User: The site is a helical surface where charged side chains surround a few greasy ones. How can an antibody cover the hydrophobic part without leaving those charges short of partners?

Model: It needs shape and polarity to match together, since a charge taken out of water is costly unless something pairs with it. The target is a rubrerythrin diiron-binding domain-containing protein from an Aerophobetes bacterium. All structures and outcomes here are model predictions, and experiments might show different effects on binding.

User: Residues are numbered sequentially along each chain shown.

The target is: MTEKEKLLLALKSALDLEEDFIVKLVPIYQSLVRFSELSEKEKKYVENILSIMESDSVEHKRIVESLIKKIKMEEKDGYQEDAL

The starting antibody Fv is: VH: QVQLQQSDAELVKPGASVKISCKASGYDFDFLIMHWVKQKPEQGLEWIGYIFDDIDRIKYNEKFKGKATLTADKSSSTAYMQLNSLTSEDSAVYFCKMHGTPYWGQGTTLTVSS VL: DIVMTQSQKFMSTSLGNRVSVTCKASQNVGYSVAWFQQKPGQSPKTLIYSASNRASGVPDRFTGSGSGTDFTLTINNVQSEDLAEYFCQQYYSYPFTFGGGTKLEIK

A model of the two together, with the target as the first chain:
Amino acid sequence: MTEKEKLLLALKSALDLEEDFIVKLVPIYQSLVRFSELSEKEKKYVENILSIMESDSVEHKRIVESLIKKIKMEEKDGYQEDAL
Amino acid sequence: QVQLQQSDAELVKPGASVKISCKASGYDFDFLIMHWVKQKPEQGLEWIGYIFDDIDRIKYNEKFKGKATLTADKSSSTAYMQLNSLTSEDSAVYFCKMHGTPYWGQGTTLTVSS
Amino acid sequence: DIVMTQSQKFMSTSLGNRVSVTCKASQNVGYSVAWFQQKPGQSPKTLIYSASNRASGVPDRFTGSGSGTDFTLTINNVQSEDLAEYFCQQYYSYPFTFGGGTKLEIK
């Protein structure tokens, strides 16, 4: 596996982690908070933090997607046919 | 009952700066998360950014980076937005809005006139 | 940026009717949509958050529904005080963005 391929796999893993947080973990934690024995003040604090973390994860995902696109579009992949 | 009281309307000249305040009262949280929103007549609403002073988090809409600076004073429960290098495009009503609640400030009208 | 589209800029109805205000997101925003009411000369007021949760003090005749890209604010039994402009907002992806608004007129 080339160093470029290793990097792309690592970036894909980062995307999967951000997606799992957004899609799976946030709803679970929101439910746990909603039905907890926490005070209304504590529930509001945790819900606000989860909201900010979700939006930040969406931005991180967007940044990683952009980076993957830039790496795949680099000219270096196009020249490998000559090196064979 | 939460109330957000914004500073008075401003009439300023191009190139100046203005600092709009938003004082929160009547809430029982010990942290402050404040969003800022711009409204121009017939052009709708634009999100400027937020400040979460408790954890030193400030997020800007990229469109407003360099234009707006968000600060807060937790001891007075007041958030501030400074707008720099004002032009006629900055003439609008500016609202503060407390994160995770229905409460909006009454708005601060900024008029930039030559 | 995610574009929030409210295709109907004006709606007219009569007291007691049901109206639906629609909002389409240009990308999937999950449930991260809020609805606001702005009466003439006033600041906005939050009606709905998380697509379907009524904010404190909002009458139950206001309901929100939808997920992903298609969202609806439904006003049942329209009252004279419902004369306002209604905006959707996504807060899923930065920058947070608003719909263009729908003005409701009461005949």

The start has no reliably modelled placement on the target, so no contacts can be assigned. What does light F96→L, in CDR-L3, do?

Model: It comes out behind in the prediction, and the start remains the current lead. Leucine trades an aromatic ring for a smaller branched group, but this mutant's placement is also uncertain, so contacts cannot explain the result.

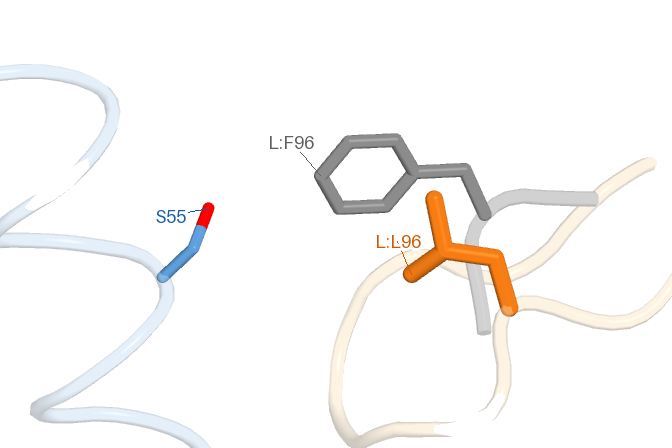
Light F96→L is shown near target S55, with the old side chain gray, the new one orange and target residues blue. Each close-up shows one of several predicted models, with close polar atoms joined by dashes; the text goes by what most predictions agree on, which may be fewer bonds.

User: What about light G30→L in CDR-L1, where the glycine likewise has no assignable contacts?

Model: That is predicted to improve binding, and the mutant becomes the current lead. The antibody now has a definable position, with light L30 grazing target I22. A little hydrophobic contact or a less flexible loop may help, though so light a touch hardly settles the cause.

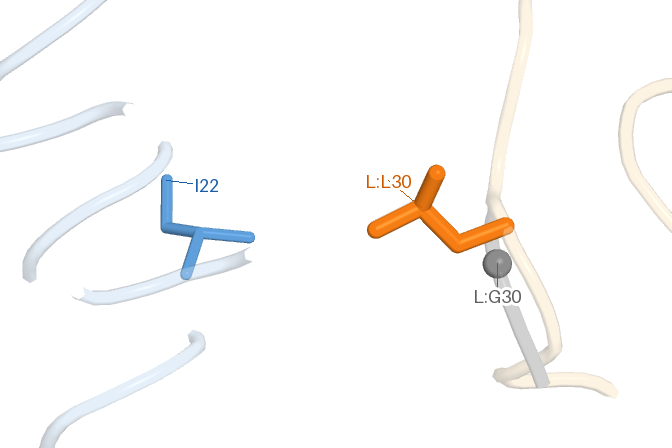
Light G30→L is shown with target I22.

User: Take heavy D30→E/D54→L/R57→G with light Y94→L. Heavy D30 brushes target K41, heavy D54 lies against target Y45 and hydrogen-bonds to it, and heavy R57 forms a salt bridge with target D56. Light Y94 rests on target S55, D56 and E59, with a hydrogen bond to D56 and a backbone hydrogen bond with R62.

Model: The modelled interaction gets much weaker, and the edits are dropped. The antibody can no longer be placed reliably. Removing two partners of target D56 is a plausible cause, but no single edit can be blamed.

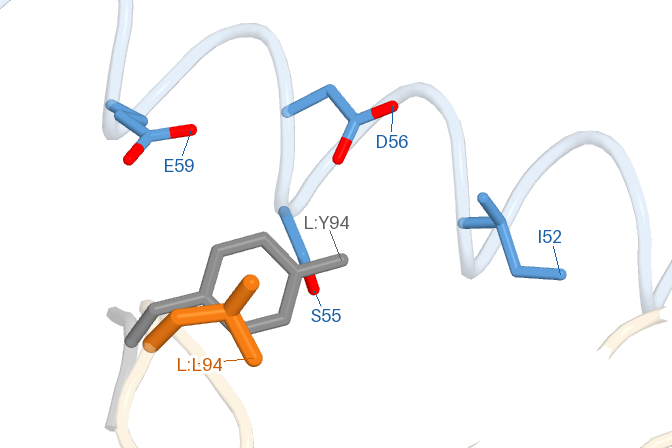
Light Y94→L is shown with target I52, S55, D56 and E59, the mutant laid onto the earlier design's pose.

User: And heavy R57→G/H99→Q with light Y92→P/Y94→F? Heavy R57 and light Y94 make the contacts just described, heavy H99 in CDR-H3 sits against target N48, and light Y92 in CDR-L3 covers target V58.

Model: This set falls far behind in the prediction, so the current lead stays. No dependable binding position emerges. Both groups that bond to target D56 are gone again, although proline could also distort CDR-L3, and these effects cannot be separated.

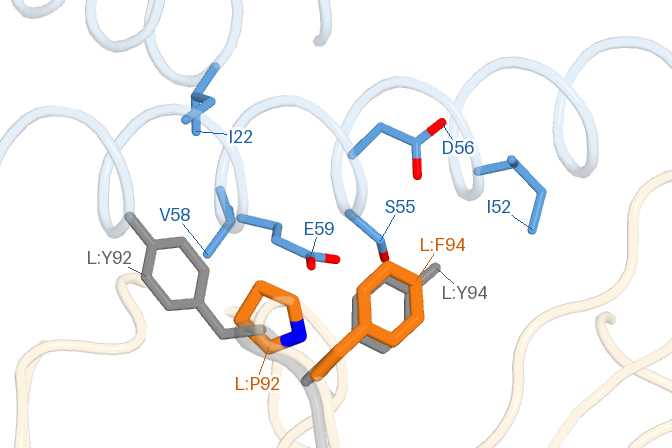
Light Y92→P/Y94→F is shown with target I22, I52, S55, D56, V58 and E59.

User: What happens with heavy R57→Y alone, replacing the CDR-H2 arginine that pairs with target D56?

Model: It is predicted to be severely damaging and is not kept. The placement becomes uncertain from this edit alone. Tyrosine can donate a hydrogen bond but carries no positive charge, which suggests that the target's carboxylate needs a cation here.

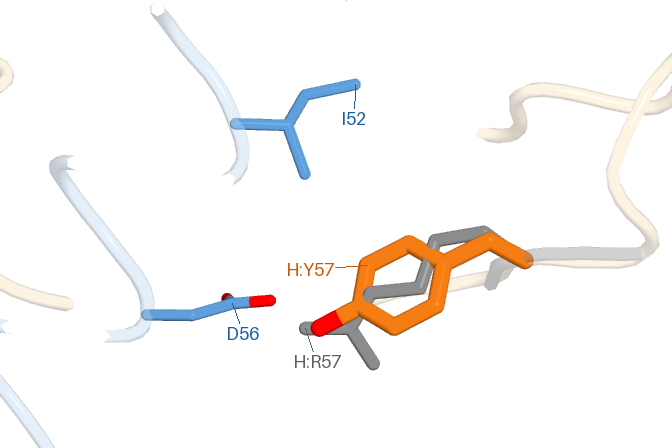
Heavy R57→Y is shown with target I52 and D56, the mutant laid onto the earlier design's pose.

User: Heavy D54, also in CDR-H2, touches target Y45 and hydrogen-bonds to it. How does D54→Y fare?

Model: It is predicted to be tolerated, about level with the current lead, which stays. The new ring only skims target Y45, and the hydrogen bond disappears. Heavy F29 also loses contact with target K44, and heavy F52 with target I52. Those interactions apparently contribute little, or something unseen offsets their loss.

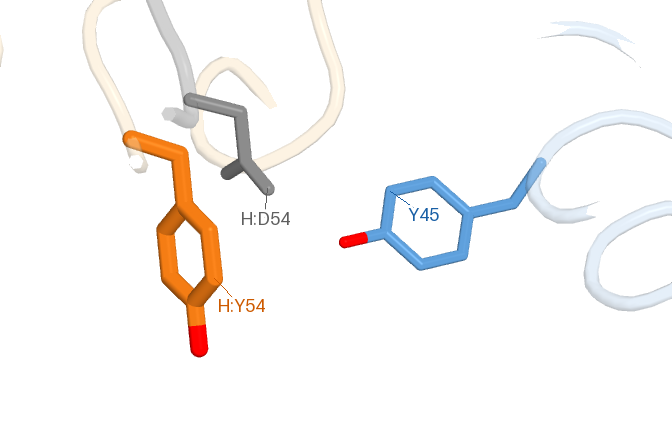
Heavy D54→Y is shown with target Y45.

User: Heavy F31 in CDR-H1 leans on target Y45. What about F31→Y?

Model: The modelled interaction gets stronger, making this the current lead. Heavy Y31 keeps the contact with target Y45 and adds a hydrogen bond to target N48. Tyrosine probably suits this spot because it preserves the aromatic surface while offering a polar group beside an amide.

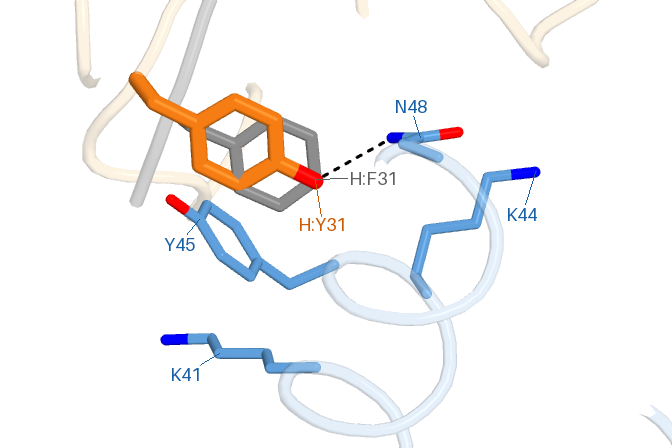
Heavy F31→Y is shown with target K41, K44, Y45 and N48.

User: Light V29 in CDR-L1 has no lasting contact with the target. Does V29→A matter?

Model: Predicted binding is essentially unchanged, and valine stays. Alanine makes no consistent contact either, so trimming this side chain seems to leave the binding surface undisturbed.

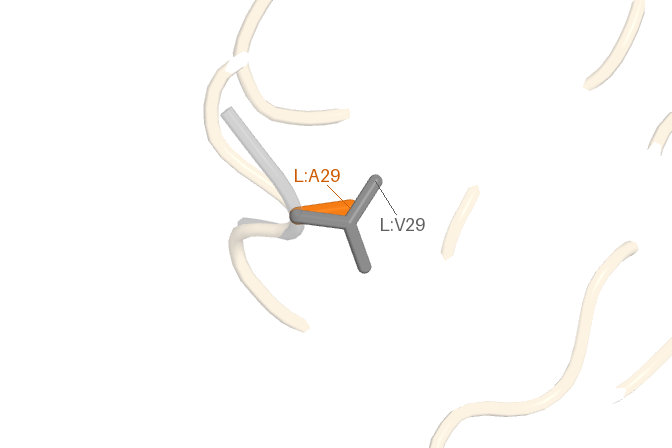
Light V29→A is shown, with no target residue close enough to be drawn.

User: Heavy G100 in CDR-H3 makes a backbone hydrogen bond with target K44. What does G100→L do?

Model: It is predicted to be advantageous and joins the current lead. The backbone bond survives, while heavy H99 gains contact with target S51 and heavy Y31 with target K41. Meanwhile heavy D28 loses a backbone hydrogen bond with target K41, and heavy F29 leaves target K41 and K44. Leucine may steady the loop in a better seating, since the contact changes all involve other residues.

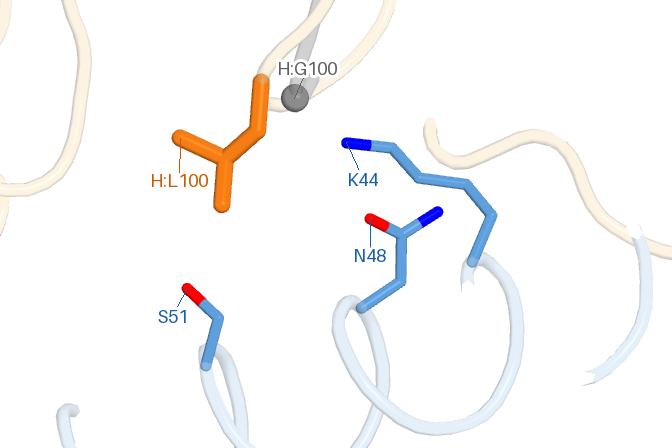
Heavy G100→L is shown with target K44, N48 and S51.

User: Consider light Y94→F by itself. This CDR-L3 tyrosine lies across target S55, D56 and E59 and has the hydrogen bonds with D56 and R62.

Model: It is predicted to impair binding sharply, so tyrosine stays. Phenylalanine still meets target S55 and E59, but loses D56 and both hydrogen bonds. Light Y91 loses its backbone bond with target S55, and heavy Y31 its contact with target K41. Heavy Y31 bonding to target N48 and heavy F52 meeting target I52 do not compensate. Only a hydroxyl is removed, so that group likely anchors the ring among the acidic residues.

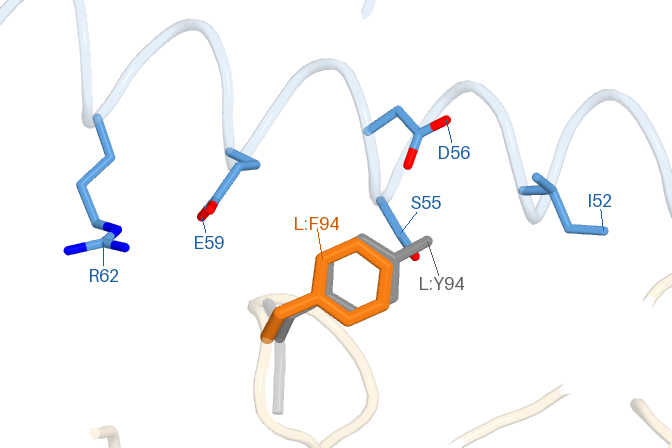
Light Y94→F is shown with target I52, S55, D56, E59 and R62.

User: And heavy L100→W, where leucine holds the backbone bond with target K44?

Model: The mutant comes out far behind in the prediction, and leucine is retained. Tryptophan makes only glancing contact with target K44 and S51, the backbone bond is lost, and heavy H99 parts from target S51. The indole is probably too bulky to let the loop sit as it does with glycine or leucine.

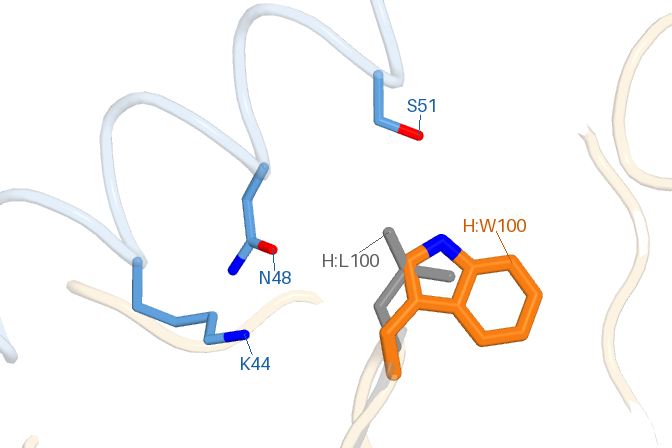
Heavy L100→W is shown with target K44, N48 and S51.

User: Light Y49 is a framework residue that just reaches target E47. What about Y49→L?

Model: The modelled interaction is about as strong as before, and the current lead stands. Leucine has no persistent target contact. Heavy Y31 gains a hydrogen bond to target N48 and heavy F52 meets target I52, while heavy Y31 and H99 lose target K41 and S51, respectively. These shifts may roughly cancel.

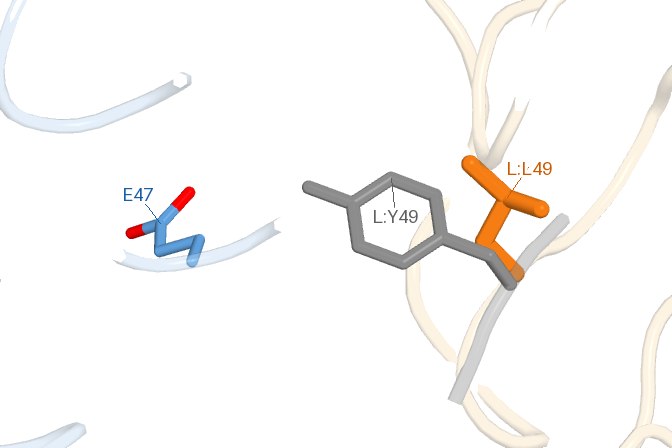
Light Y49→L is shown with target E47.

User: Now heavy D28→T/I55→A/R57→P with light Y94→L. Heavy D28 and I55 lightly touch target K41 and Y45, respectively. Heavy R57 and light Y94 both bond to target D56, with the tyrosine also engaging S55, E59 and R62.

Model: Together they are predicted to be very damaging, and none is carried forward. The complex has no trustworthy arrangement. That fits the single edits at heavy 57 and light 94, but reveals little about heavy 28 or 55.

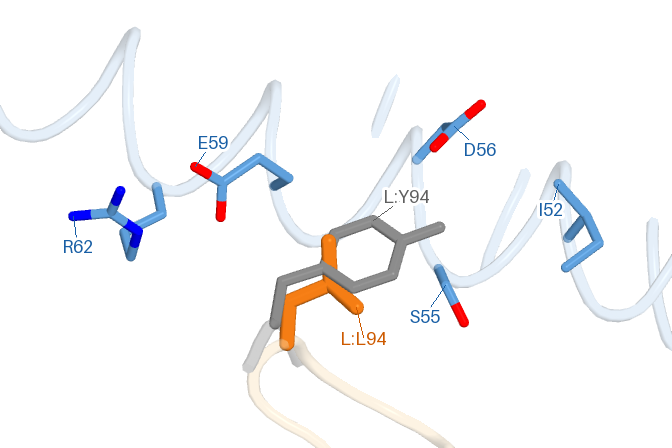
Light Y94→L is shown with target I52, S55, D56, E59 and R62.

User: What about heavy L32→A/I33→V/R57→K with light N53→T? Heavy I33 in CDR-H1 sits against target N48 and I52, and heavy R57 pairs with target D56. Heavy L32 and light N53, in CDR-L2, make no regular target contact.

Model: This mutant comes out ahead in the prediction and becomes the current lead. Heavy K57 keeps the salt bridge and also lies against target I52, while heavy V33 retains only target N48. Heavy A32 and light T53 stay clear of the target. Light Y49 gains a hydrogen bond to target K44, and light Y92 a contact with target E54. Lysine plausibly fits by offering both a charge and a hydrocarbon stem, but the gain belongs to the edits as a group.

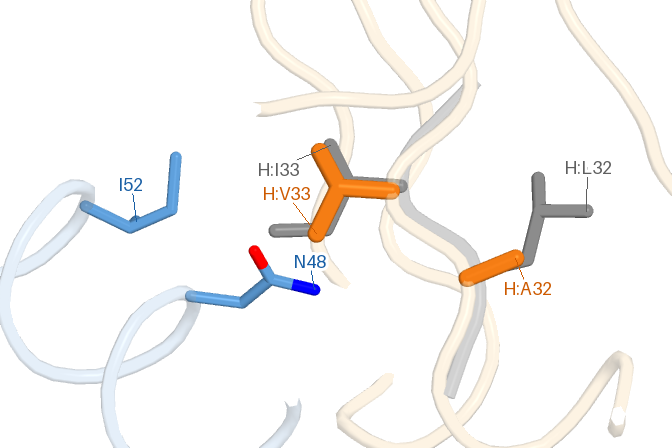
Heavy L32→A/I33→V is shown with target N48 and I52.

User: Heavy D54 still hydrogen-bonds to target Y45. What does D54→G do?

Model: It is predicted to be neutral, so aspartate stays. Glycine has only a faint contact with target Y45, while heavy V33 and F52 gain contact with target I52, and heavy F52 with target N48. With tyrosine also tolerated here, the hydrogen bond looks dispensable.

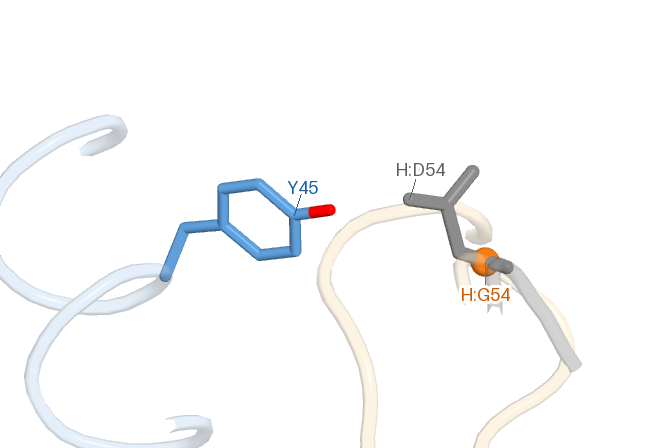
Heavy D54→G is shown with target Y45.

User: Which design is best overall?

Model: The current lead, carrying heavy F31→Y/L32→A/I33→V/R57→K/G100→L and light G30→L/N53→T. It comes out far ahead of the start in the prediction, with a confidently modelled interface.

Its sequence is: VH: QVQLQQSDAELVKPGASVKISCKASGYDFDYAVMHWVKQKPEQGLEWIGYIFDDIDKIKYNEKFKGKATLTADKSSSTAYMQLNSLTSEDSAVYFCKMHLTPYWGQGTTLTVSS VL: DIVMTQSQKFMSTSLGNRVSVTCKASQNVLYSVAWFQQKPGQSPKTLIYSASTRASGVPDRFTGSGSGTDFTLTINNVQSEDLAEYFCQQYYSYPFTFGGGTKLEIK

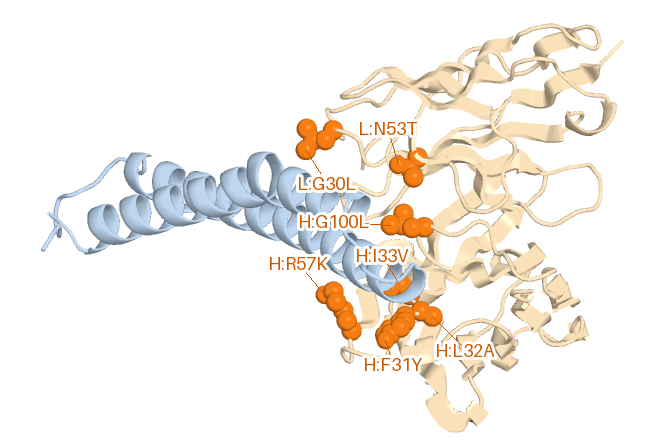
The whole final complex is shown with the target pale blue, the binder pale orange and side chains that differ from the start as orange spheres.

User: So what does this target want from a binder?

Model: Above all, the predictions favor two partners for target D56: a positive side chain at heavy 57 and a tyrosine at light 94. They also favor tyrosine at heavy 31, against target K41, Y45 and N48, and leucine over glycine at light 30 and heavy 100. Heavy 100 should leave room for the backbone bond with target K44.

Around these, the final model has aromatic cover from heavy F52 on target Y45 and I49, heavy Y50 on target I52, and light Y92 on target I22 and V58. Heavy H99 bonds to target S51, and heavy D28 and K59 pair with target K41 and E59, though none of these supporting residues is tested alone.

Heavy 54, light 29 and light 49 tolerate the replacements tried. The predictions argue against removing the charge at heavy 57 or the hydroxyl at light 94, against a side chain as bulky as tryptophan at heavy 100, and, less clearly, against leucine at light 96.